# Designing a minibinder for RNA polymerase subunit sigma-24

The target is RNA polymerase subunit sigma-24 from Alteromonadaceae.

Target sequence: MFRQYRQTGDTAALSALYDQHSNNLYYYLLVMSDPITAADVTQKVWLKIIESCHDYQDKGRFQAWLFTIGHRMLIDEFRANKRWQADTDPDTLGAPLLTNIDTSDFHQLLKQLPFAQREAFSLQQEGFSLQDIATICSVPVETVKTRLRYARNTLRKHWKES

Starting binder sequence: MLIRELLRIVRRMLEGEIDVFSALGKAVLIEDEAEESGDEAAREAARLILEFYRKNKNPADNREELRELYRKIEEIAERAQ

Predicted structure:
């Protein structure tokens, strides 16, 4: 599909890629940030794909490439807003209280995890292998395993109460 | 039983009561717990749910496959009794 768009300028092929992947990318970015940042970074990612389509070598890994771009852009956004990250969490204090995991937005539960653990679990949820997660996050696979263990332990505690 | 929680997750997906992202997050947690406890039926069922998502990124377009997934998990649960 992306290859077809590159070769023909076929807007139907681009639209199909967007429909297939954009929601998953947006939800990942939302878990890692806030609605405004997630929407902004999602838009920037798709603009970069459109502008850079001839630079991409199709290795059969379009989704991993998409999330690598999204991850890098999100990190760059956090660096530009370093003061914001250090002292202020997203507006979780203004949100409705979560009652339990079955009736609440699981995304809000994920947001309570430390960034590295949240990042690893969210990527696993998207179906990425341990090796893909390690590549996207630029860490060793053993680090990914450790992050996932801690994330699951925390999430299980909240899930068991439901 | 873990496998009954998985059936509930798929039922809620069929009824539009839980989004796919949240359902898959819960399935990952259940797969891990099933592996640790040696619950092979629950581990198999959780893996089917995860493979469904990875194959069918838009469940609304694949409702028949989601119903078939539910039936498969019911069969696994019955054999495990």
């Amino acid at each position: 599909m992306f290859r077809q768009y590159r070769q023909t300028g076929d807007t139907a092929a681009l639209s199909a890629l967007y429909d297939q992947h954009s929601n998953n990318l947006y939800y990942y970015l939302l878990v890692m940030s806030d609605p405004i940042t997630a929407a902004d970074v999602t838009q920037k990612v798709w603009l970069k794909i459109i502008e850079s389509c001839h630079d991409y070598q199709d290795k059969g890994r379009f989704q991993a490439w998409l999330f690598t771009i999204g991850h890098r852009m999100l990190i760059d956004e956090f660096r530009a807003n370093k003061r914001w990250q250090a002292d202020t969490d997203p507006d979780t204090l203004g949100a409705p209280l979560l009652t339990n995991i079955d009736t609440s937005d699981f995304h809000q539960l994920l947001k309570q995890l430390p960034f590295a653990q949240r990042e690893a679990f969210s990527l696993q949820q998207e179906g990425f292998s341990l090796q893909d997660i390690a590549t996207i996050c630029s860490v060793p696979v053993e680090t990914v395993k450790t992050r996932l263990r801690y994330a699951r332990n925390t999430l299980r505690k909240h899930w068991k109460e439901s | 039983m873990l496998i009954r929680e998985l059936l509930r997750i798929v039922r809620r997906m069929l009824e539009g009561e839980i989004d796919v992202f949240s359902a898959l997050g819960k399935a990952v947690l259940i797969e891990d717990e099933a592996e640790e406890s040696g619950d092979e039926a629950a581990r198999e069922a959780a893996r089917l749910i995860l493979e469904f998502y990875r194959k069918n990124k838009n469940p609304a377009d694949n409702r028949e496959e989601l119903r078939e997934l539910y039936r498969k998990i019911e069969e696994i649960a019955e054999r495990a009794q």

Every verdict on binding comes from a computed assessment of the interface, and the structures too are predicted rather than measured.

## Helices 2 and 3 of the binder

Replacing phenylalanine 21 with asparagine in helix 2 and arginine 54 with aspartate in helix 3 is predicted to be severely damaging relative to the working design, for now the starting sequence. Phe21 rests against the target's Val31, His107, Leu110 and Gln125, while Arg54 lies against its Gly127. The variant cannot be placed reliably on the target. Lost packing may contribute, as may a negative charge near the target's Glu126.

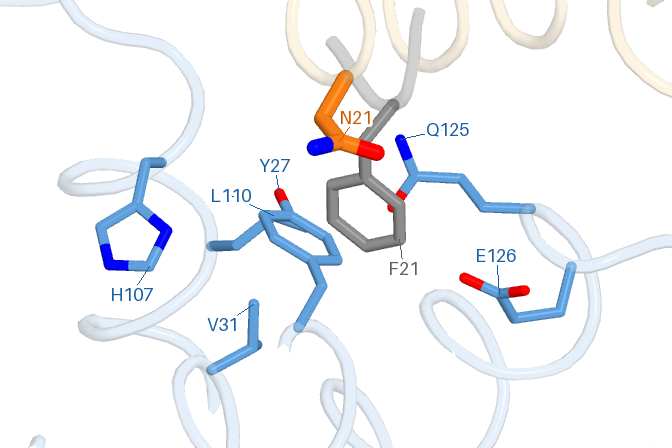
Binder phenylalanine 21 to asparagine near the target's Val31, His107, Leu110 and Gln125, with the old side chain gray, the new one orange and target residues blue. Throughout, dashed lines are the polar contacts of just the one model drawn; the text counts only contacts that most of the models share.

Changing valine 28 to alanine in helix 2, with arginine 54 to glutamine, is predicted to be damaging. Ala28 makes a backbone hydrogen bond to the target's Arg152 but gives up valine's contact with Phe121. Gln54 only grazes the target's Glu126 and Gly127. Both side chains are shorter, so the surfaces probably fit less closely.

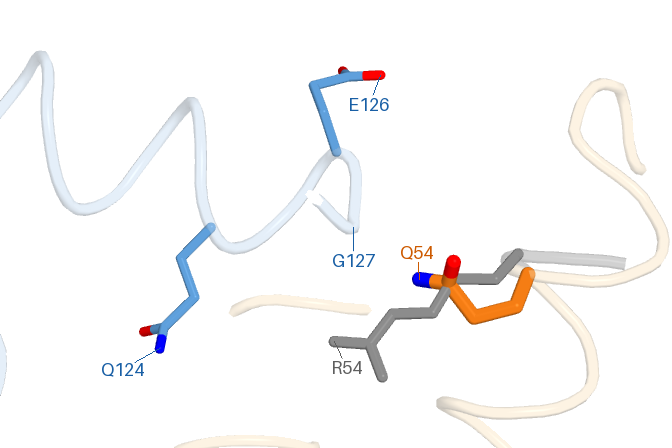
Binder arginine 54 to glutamine, with the target's Gln124, Glu126 and Gly127.

Aspartate 32 to tyrosine in helix 2 and tyrosine 53 to glutamine in helix 3 also make a damaging pair in the prediction. Asp32 forms salt bridges with the target's Arg152 and Arg156. Tyrosine leans on both and hydrogen-bonds to Arg152, but offers no opposing charge. Gln53 loses Tyr53's hydrogen bond to the target's Asn24. A new contact between binder Phe21 and target Phe106 apparently does not compensate.

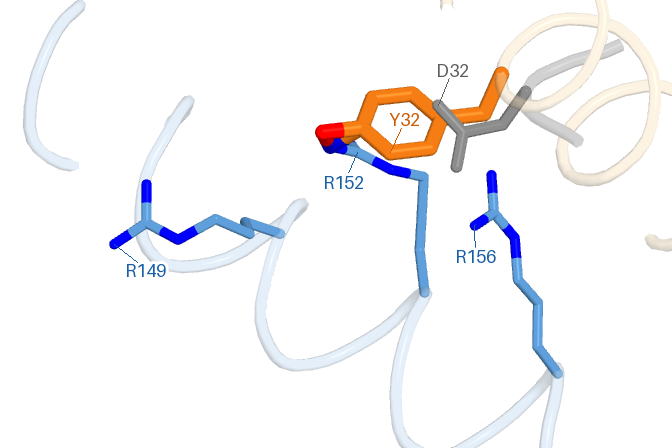
Binder aspartate 32 to tyrosine, with the target's Arg149, Arg152 and Arg156.

A variant with glycine 25 to alanine and glutamate 33 to alanine, both in helix 2, is predicted to suffer severe damage, and no dependable complex emerges. Gly25 sits just within reach of the target's Phe106, Phe121 and Gln125, where even a methyl group might crowd the fit. Ala33 cannot reproduce glutamate's salt bridge to the target's Lys160. Either could be responsible.

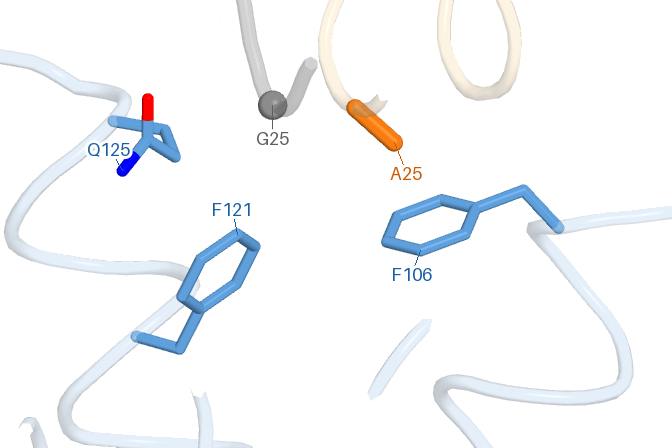
Binder glycine 25 to alanine, with the target's Phe106, Phe121 and Gln125.

## Around the target's Trp159 and Glu126

Lysine 26 to leucine in helix 2, together with lysine 57 to arginine in the loop after helix 3, is predicted to be advantageous. Leu26 keeps lysine's contact with the target's Trp159 and adds Phe106, a natural setting for a nonpolar side chain. Where Lys57 merely brushed the target, Arg57 hydrogen-bonds to its Asn24 and forms a salt bridge with Glu126. Both plausibly help, and both enter the working design.

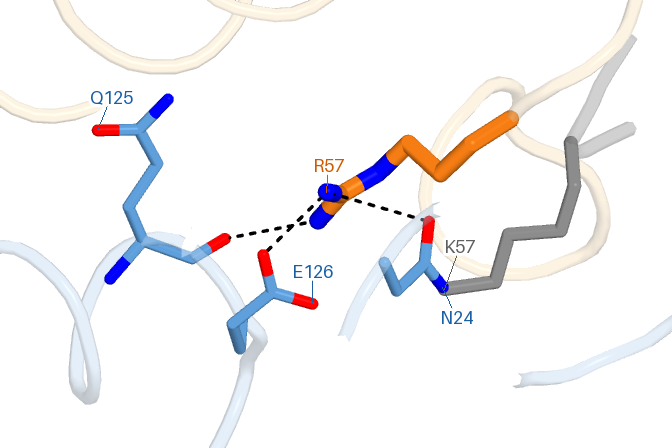
Binder lysine 57 to arginine near the target's Asn24, Gln125 and Glu126, with the old binder laid onto the new pose.

The combination of isoleucine 30 to leucine in helix 2 and arginine 57 to glutamine is predicted to be tolerated, with little net change. Leu30 loses isoleucine's contact with the target's Trp159, as does binder Glu5, and Gln57 gives up the bonds to Asn24 and Glu126. Binder Leu29 and Glu33 now meet the target's Arg156, perhaps offsetting these losses. The working design stays unchanged.

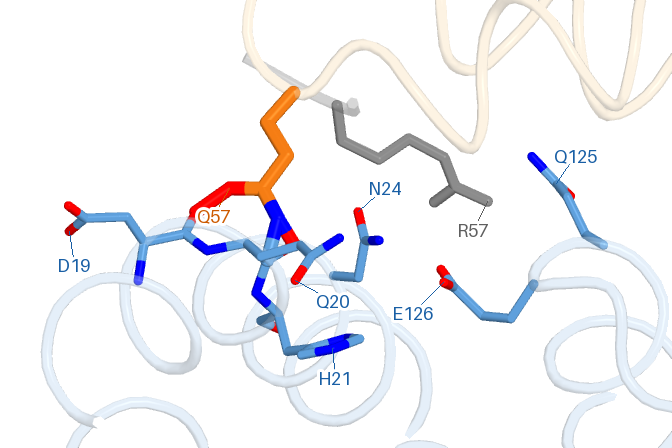
Binder arginine 57 to glutamine, with the target's Gln20, Asn24 and Glu126.

Severe damage is predicted for leucine 26 to glutamine with glutamate 33 to tyrosine. The polar Gln26 still reaches the target's Trp159 but no longer Phe106. Tyr33 lies against the target's Arg156, and the salt bridge to Lys160 disappears. Binder Glu5 also leaves Trp159 and sits near the target's like-charged Glu161. Nonpolar packing and charge pairing both appear to suffer.

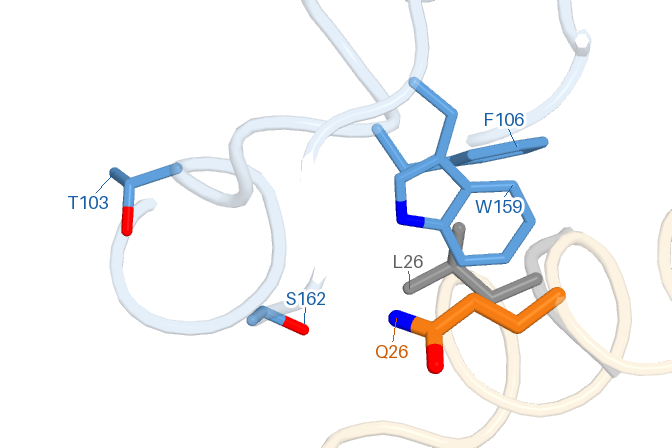
Binder leucine 26 to glutamine, with the target's Phe106 and Trp159.

Arginine 12 to lysine in helix 1, paired with arginine 54 to glutamine, is predicted to be damaging. Lys12 loses only a faint contact with the target's Ser104, while Gln54 retains just a trace of arginine's contact with Gly127. Binder Glu5 again leaves the target's Trp159. Gln54 has now accompanied a setback with two different partners, which casts suspicion on it without isolating its effect.

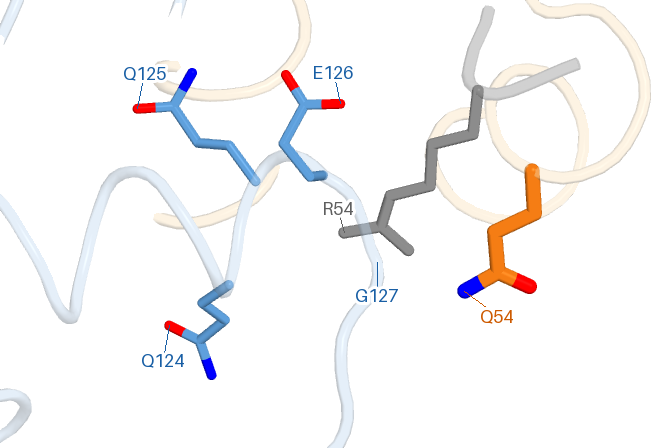
Binder arginine 54 to glutamine, with the target's Gln124, Gln125, Glu126 and Gly127.

Changing glutamate 5 to leucine in helix 1 and leucine 29 to glutamate in helix 2 is predicted to be highly damaging. Glu5 touches the target's Trp159, while Leu29 nestles among its Phe106, Phe121, Arg152 and Leu155. The variant has no reliable docking position. The likelier cause is Glu29, since burying a carboxylate in a largely nonpolar pocket is costly even with an arginine nearby.

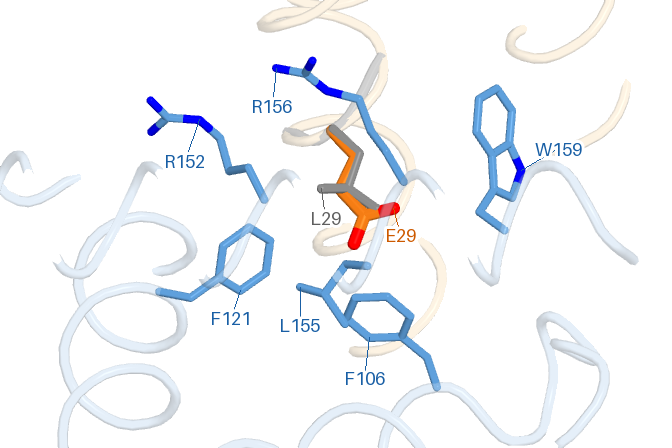
Binder leucine 29 to glutamate near the target's Phe106, Phe121, Arg152 and Leu155, with the variant laid onto the earlier design's pose.

Isoleucine 30 to valine with arginine 54 to lysine comes out as damaging in the prediction. Val30 preserves the contact with the target's Trp159, whereas Lys54 loses Gly127 and finds no lasting partner. This suggests that positive charge alone is not enough at binder position 54, and that arginine's reach and flat guanidinium group matter.

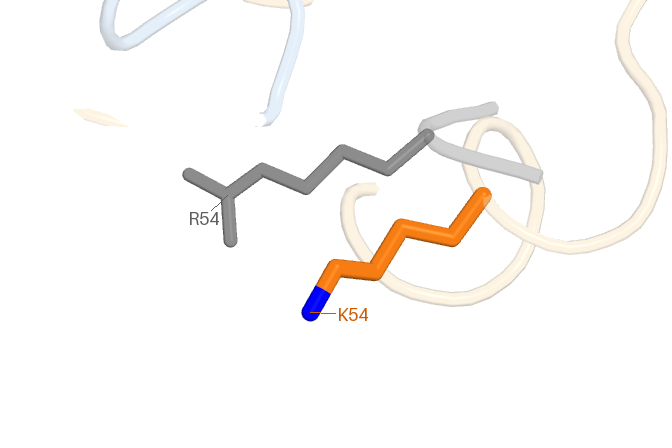
Binder arginine 54 to lysine, with the old binder laid onto the new pose and no target residue close enough to draw.

Leucine 26 to methionine and valine 28 to leucine are predicted to be tolerated together, with no clear gain, and are not kept. Met26 spans the target's Phe106 and Trp159 as leucine does. Leu28 retains valine's contacts with the target's Phe121 and Gln124 and adds Gln125, while binder Glu5 slips off Trp159. Both sites seem to accept another sizeable nonpolar side chain.

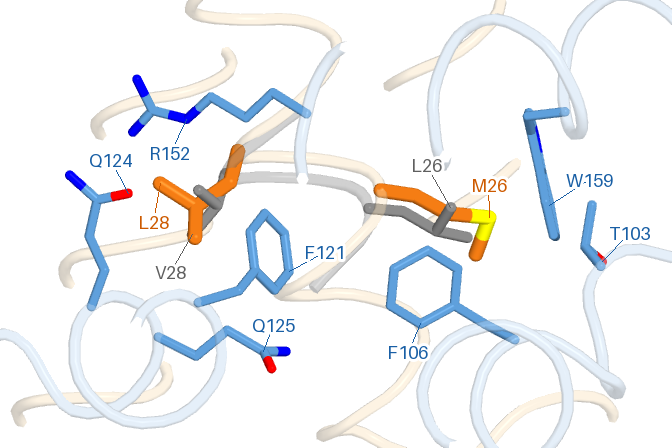
Binder valine 28 to leucine and leucine 26 to methionine, with the target's Phe106, Phe121, Gln124, Gln125 and Trp159.

## The start of helix 2 and the binder's loops

Phenylalanine 21 to tryptophan and serine 22 to asparagine, near the start of helix 2, are likewise predicted to be tolerated, leaving the working design in place. Trp21 keeps a backbone hydrogen bond to the target's Gln125 but trades Val31, His107 and Leu110 for Asn24 and Tyr27. Asn22 keeps serine's contact with the target's Phe106, hydrogen-bonds to its backbone and reaches Asp105. Binder Glu5 loses Trp159. The exchanges appear to balance.

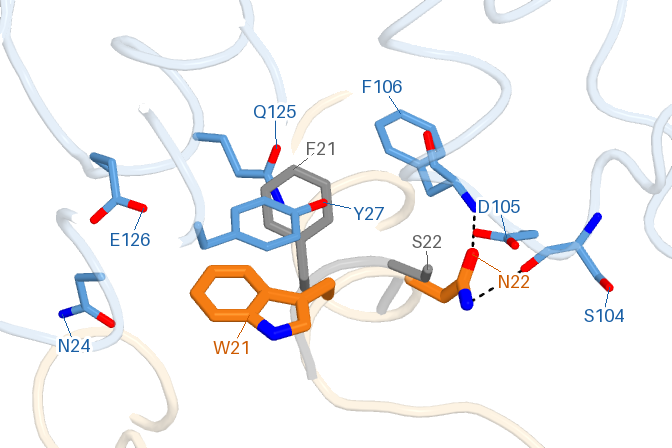
Binder phenylalanine 21 to tryptophan and serine 22 to asparagine, with the target's Asn24, Tyr27, Asp105, Phe106 and Gln125.

Phenylalanine 21 to glutamate with serine 22 to threonine is predicted to be advantageous, and both replacements join the working design. Glu21 gives up phenylalanine's contacts and lies against the target's Tyr27. Thr22, with its extra methyl group, touches the target's Trp159 as well as Phe106, and binder Leu29 gains Arg156. However, binder Glu5 loses Trp159 and Arg57 loses its hydrogen bond to Asn24. Closer packing along helix 2 may outweigh these losses, and position 21 evidently need not be aromatic.

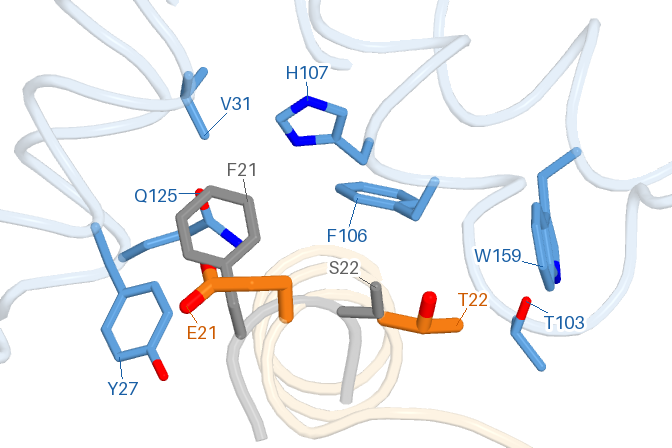
Binder phenylalanine 21 to glutamate and serine 22 to threonine, with the target's Tyr27, Val31, Phe106, His107 and Trp159.

Aspartate 19 to glutamate in the loop before helix 2, with arginine 57 to methionine, is predicted to be severely damaging. Asp19 only skims the target's Ser104, while Arg57 lies against its Asn24 and Tyr27 and pairs with Glu126. No trustworthy complex is obtained. Methionine cannot form that salt bridge, but the variant with Gln57 tolerated its loss, so the change at position 19 may matter too.

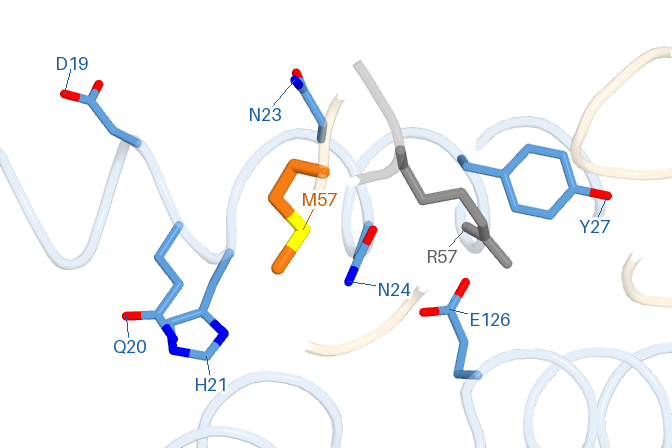
Binder arginine 57 to methionine, with the target's Asn24, Tyr27 and Glu126.

The prediction for aspartate 19 to alanine with leucine 26 to alanine is also one of severe damage. Ala19 makes no lasting target contact. Ala26 touches the target's Trp159 but falls short of Phe106, although binder Thr22 gains a hydrogen bond to the Phe106 backbone. Lost nonpolar bulk is a plausible cause. Asp19 might also stabilize the start of helix 2, a common role for aspartate.

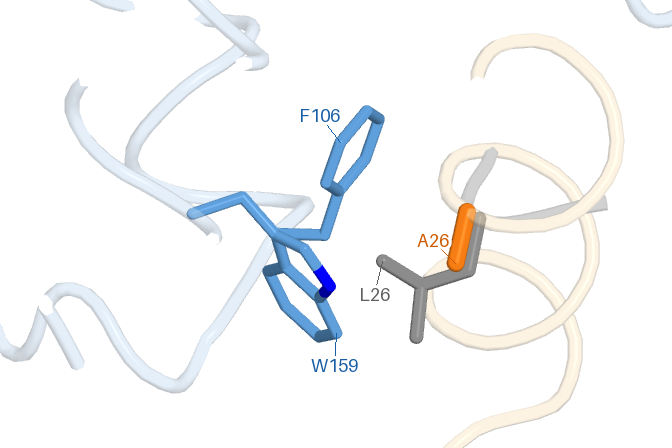
Binder leucine 26 to alanine, with the target's Phe106 and Trp159.

## The binder's periphery

Leucine 50 to alanine in helix 3, with alanine 60 to glutamate in the following loop, is predicted to be advantageous and is carried into the working design. Neither position holds a contact with the target before or after, but binder Leu24 now rests against the target's Gln125. A small shift in the binder's seating is possible, though the contacts do not really explain the gain.

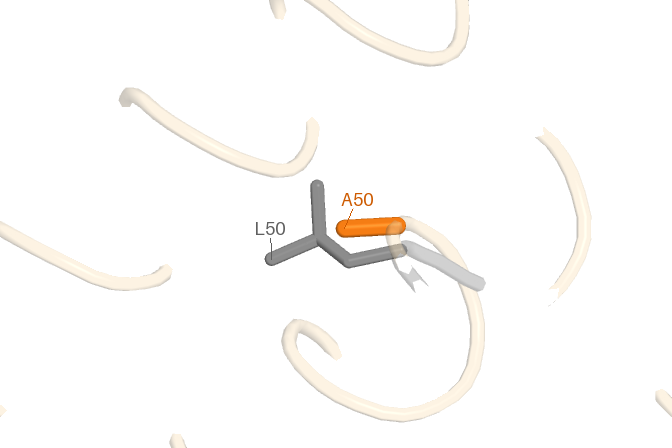
Binder leucine 50 to alanine, with no target residue close enough to draw.

Glutamate 15 to arginine in helix 1 and lysine 72 to arginine in helix 4 are predicted to be tolerated, making no appreciable difference, and are not adopted. Neither the old nor the new side chains engage the target, which probably explains why even a charge reversal has so little effect.

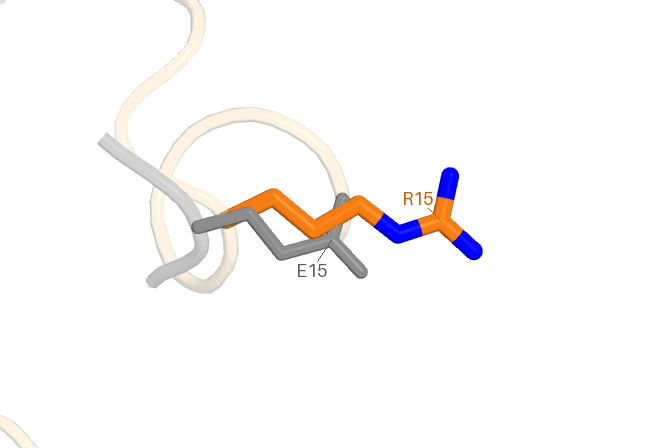
Binder glutamate 15 to arginine, with no target residue close enough to draw.

## The whole interface

The best design carries Glu21, Thr22, Leu26, Ala50, Arg57 and Glu60. It is predicted to be far better than the start, and its interface is modelled with confidence.

Final binder sequence: MLIRELLRIVRRMLEGEIDVETALGLAVLIEDEAEESGDEAAREAARLIAEFYRKNRNPEDNREELRELYRKIEEIAERAQ

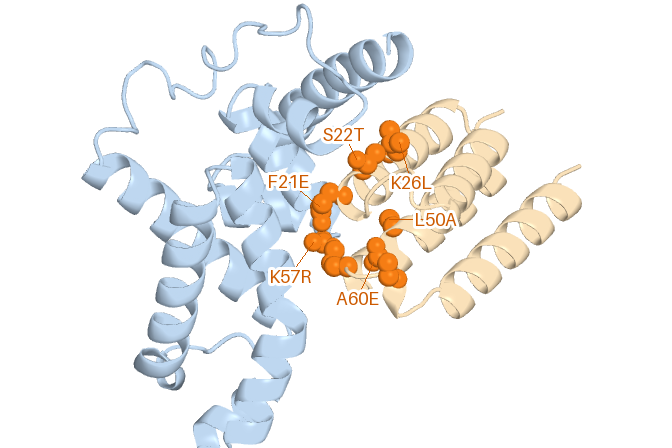
The whole final complex, with the target pale blue, the binder pale orange and side chains that differ from the start as orange spheres.

Because every variant changes two residues, the preferences at single positions are inferences. The predictions favor a nonpolar core on binder helix 2. Leu29 fills the pocket lined by the target's Phe106, Phe121 and Leu155. Leucine or methionine at binder position 26 spans the target's Phe106 and Trp159, joined by Thr22, and valine or leucine at 28 covers Phe121. Binder position 21 is more permissive, accepting aromatic residues or, alongside Thr22, glutamate.

Around this core, the predictions favor complementary charges. Binder Asp32 and Glu36 pair with the target's Arg152, Glu36 also with Arg156, and Glu33 with Lys160. Binder Arg54 lies against the target's Glu126 and Gly127 and hydrogen-bonds to the backbone of Gln124 and Gln125, and every variant replacing it fares worse. Binder Arg57 meets the target's Tyr27 and Glu126, though it seems less essential.

On the binder, the predictions argue against a charge at 29, a small or polar residue at 26, alanine at 28, and losing the acids at 32 and 33. Gly25 and Asp19 are also safest left alone, although Asp19 lies near the target's like-charged Asp105 and its contacts do not account for its apparent value.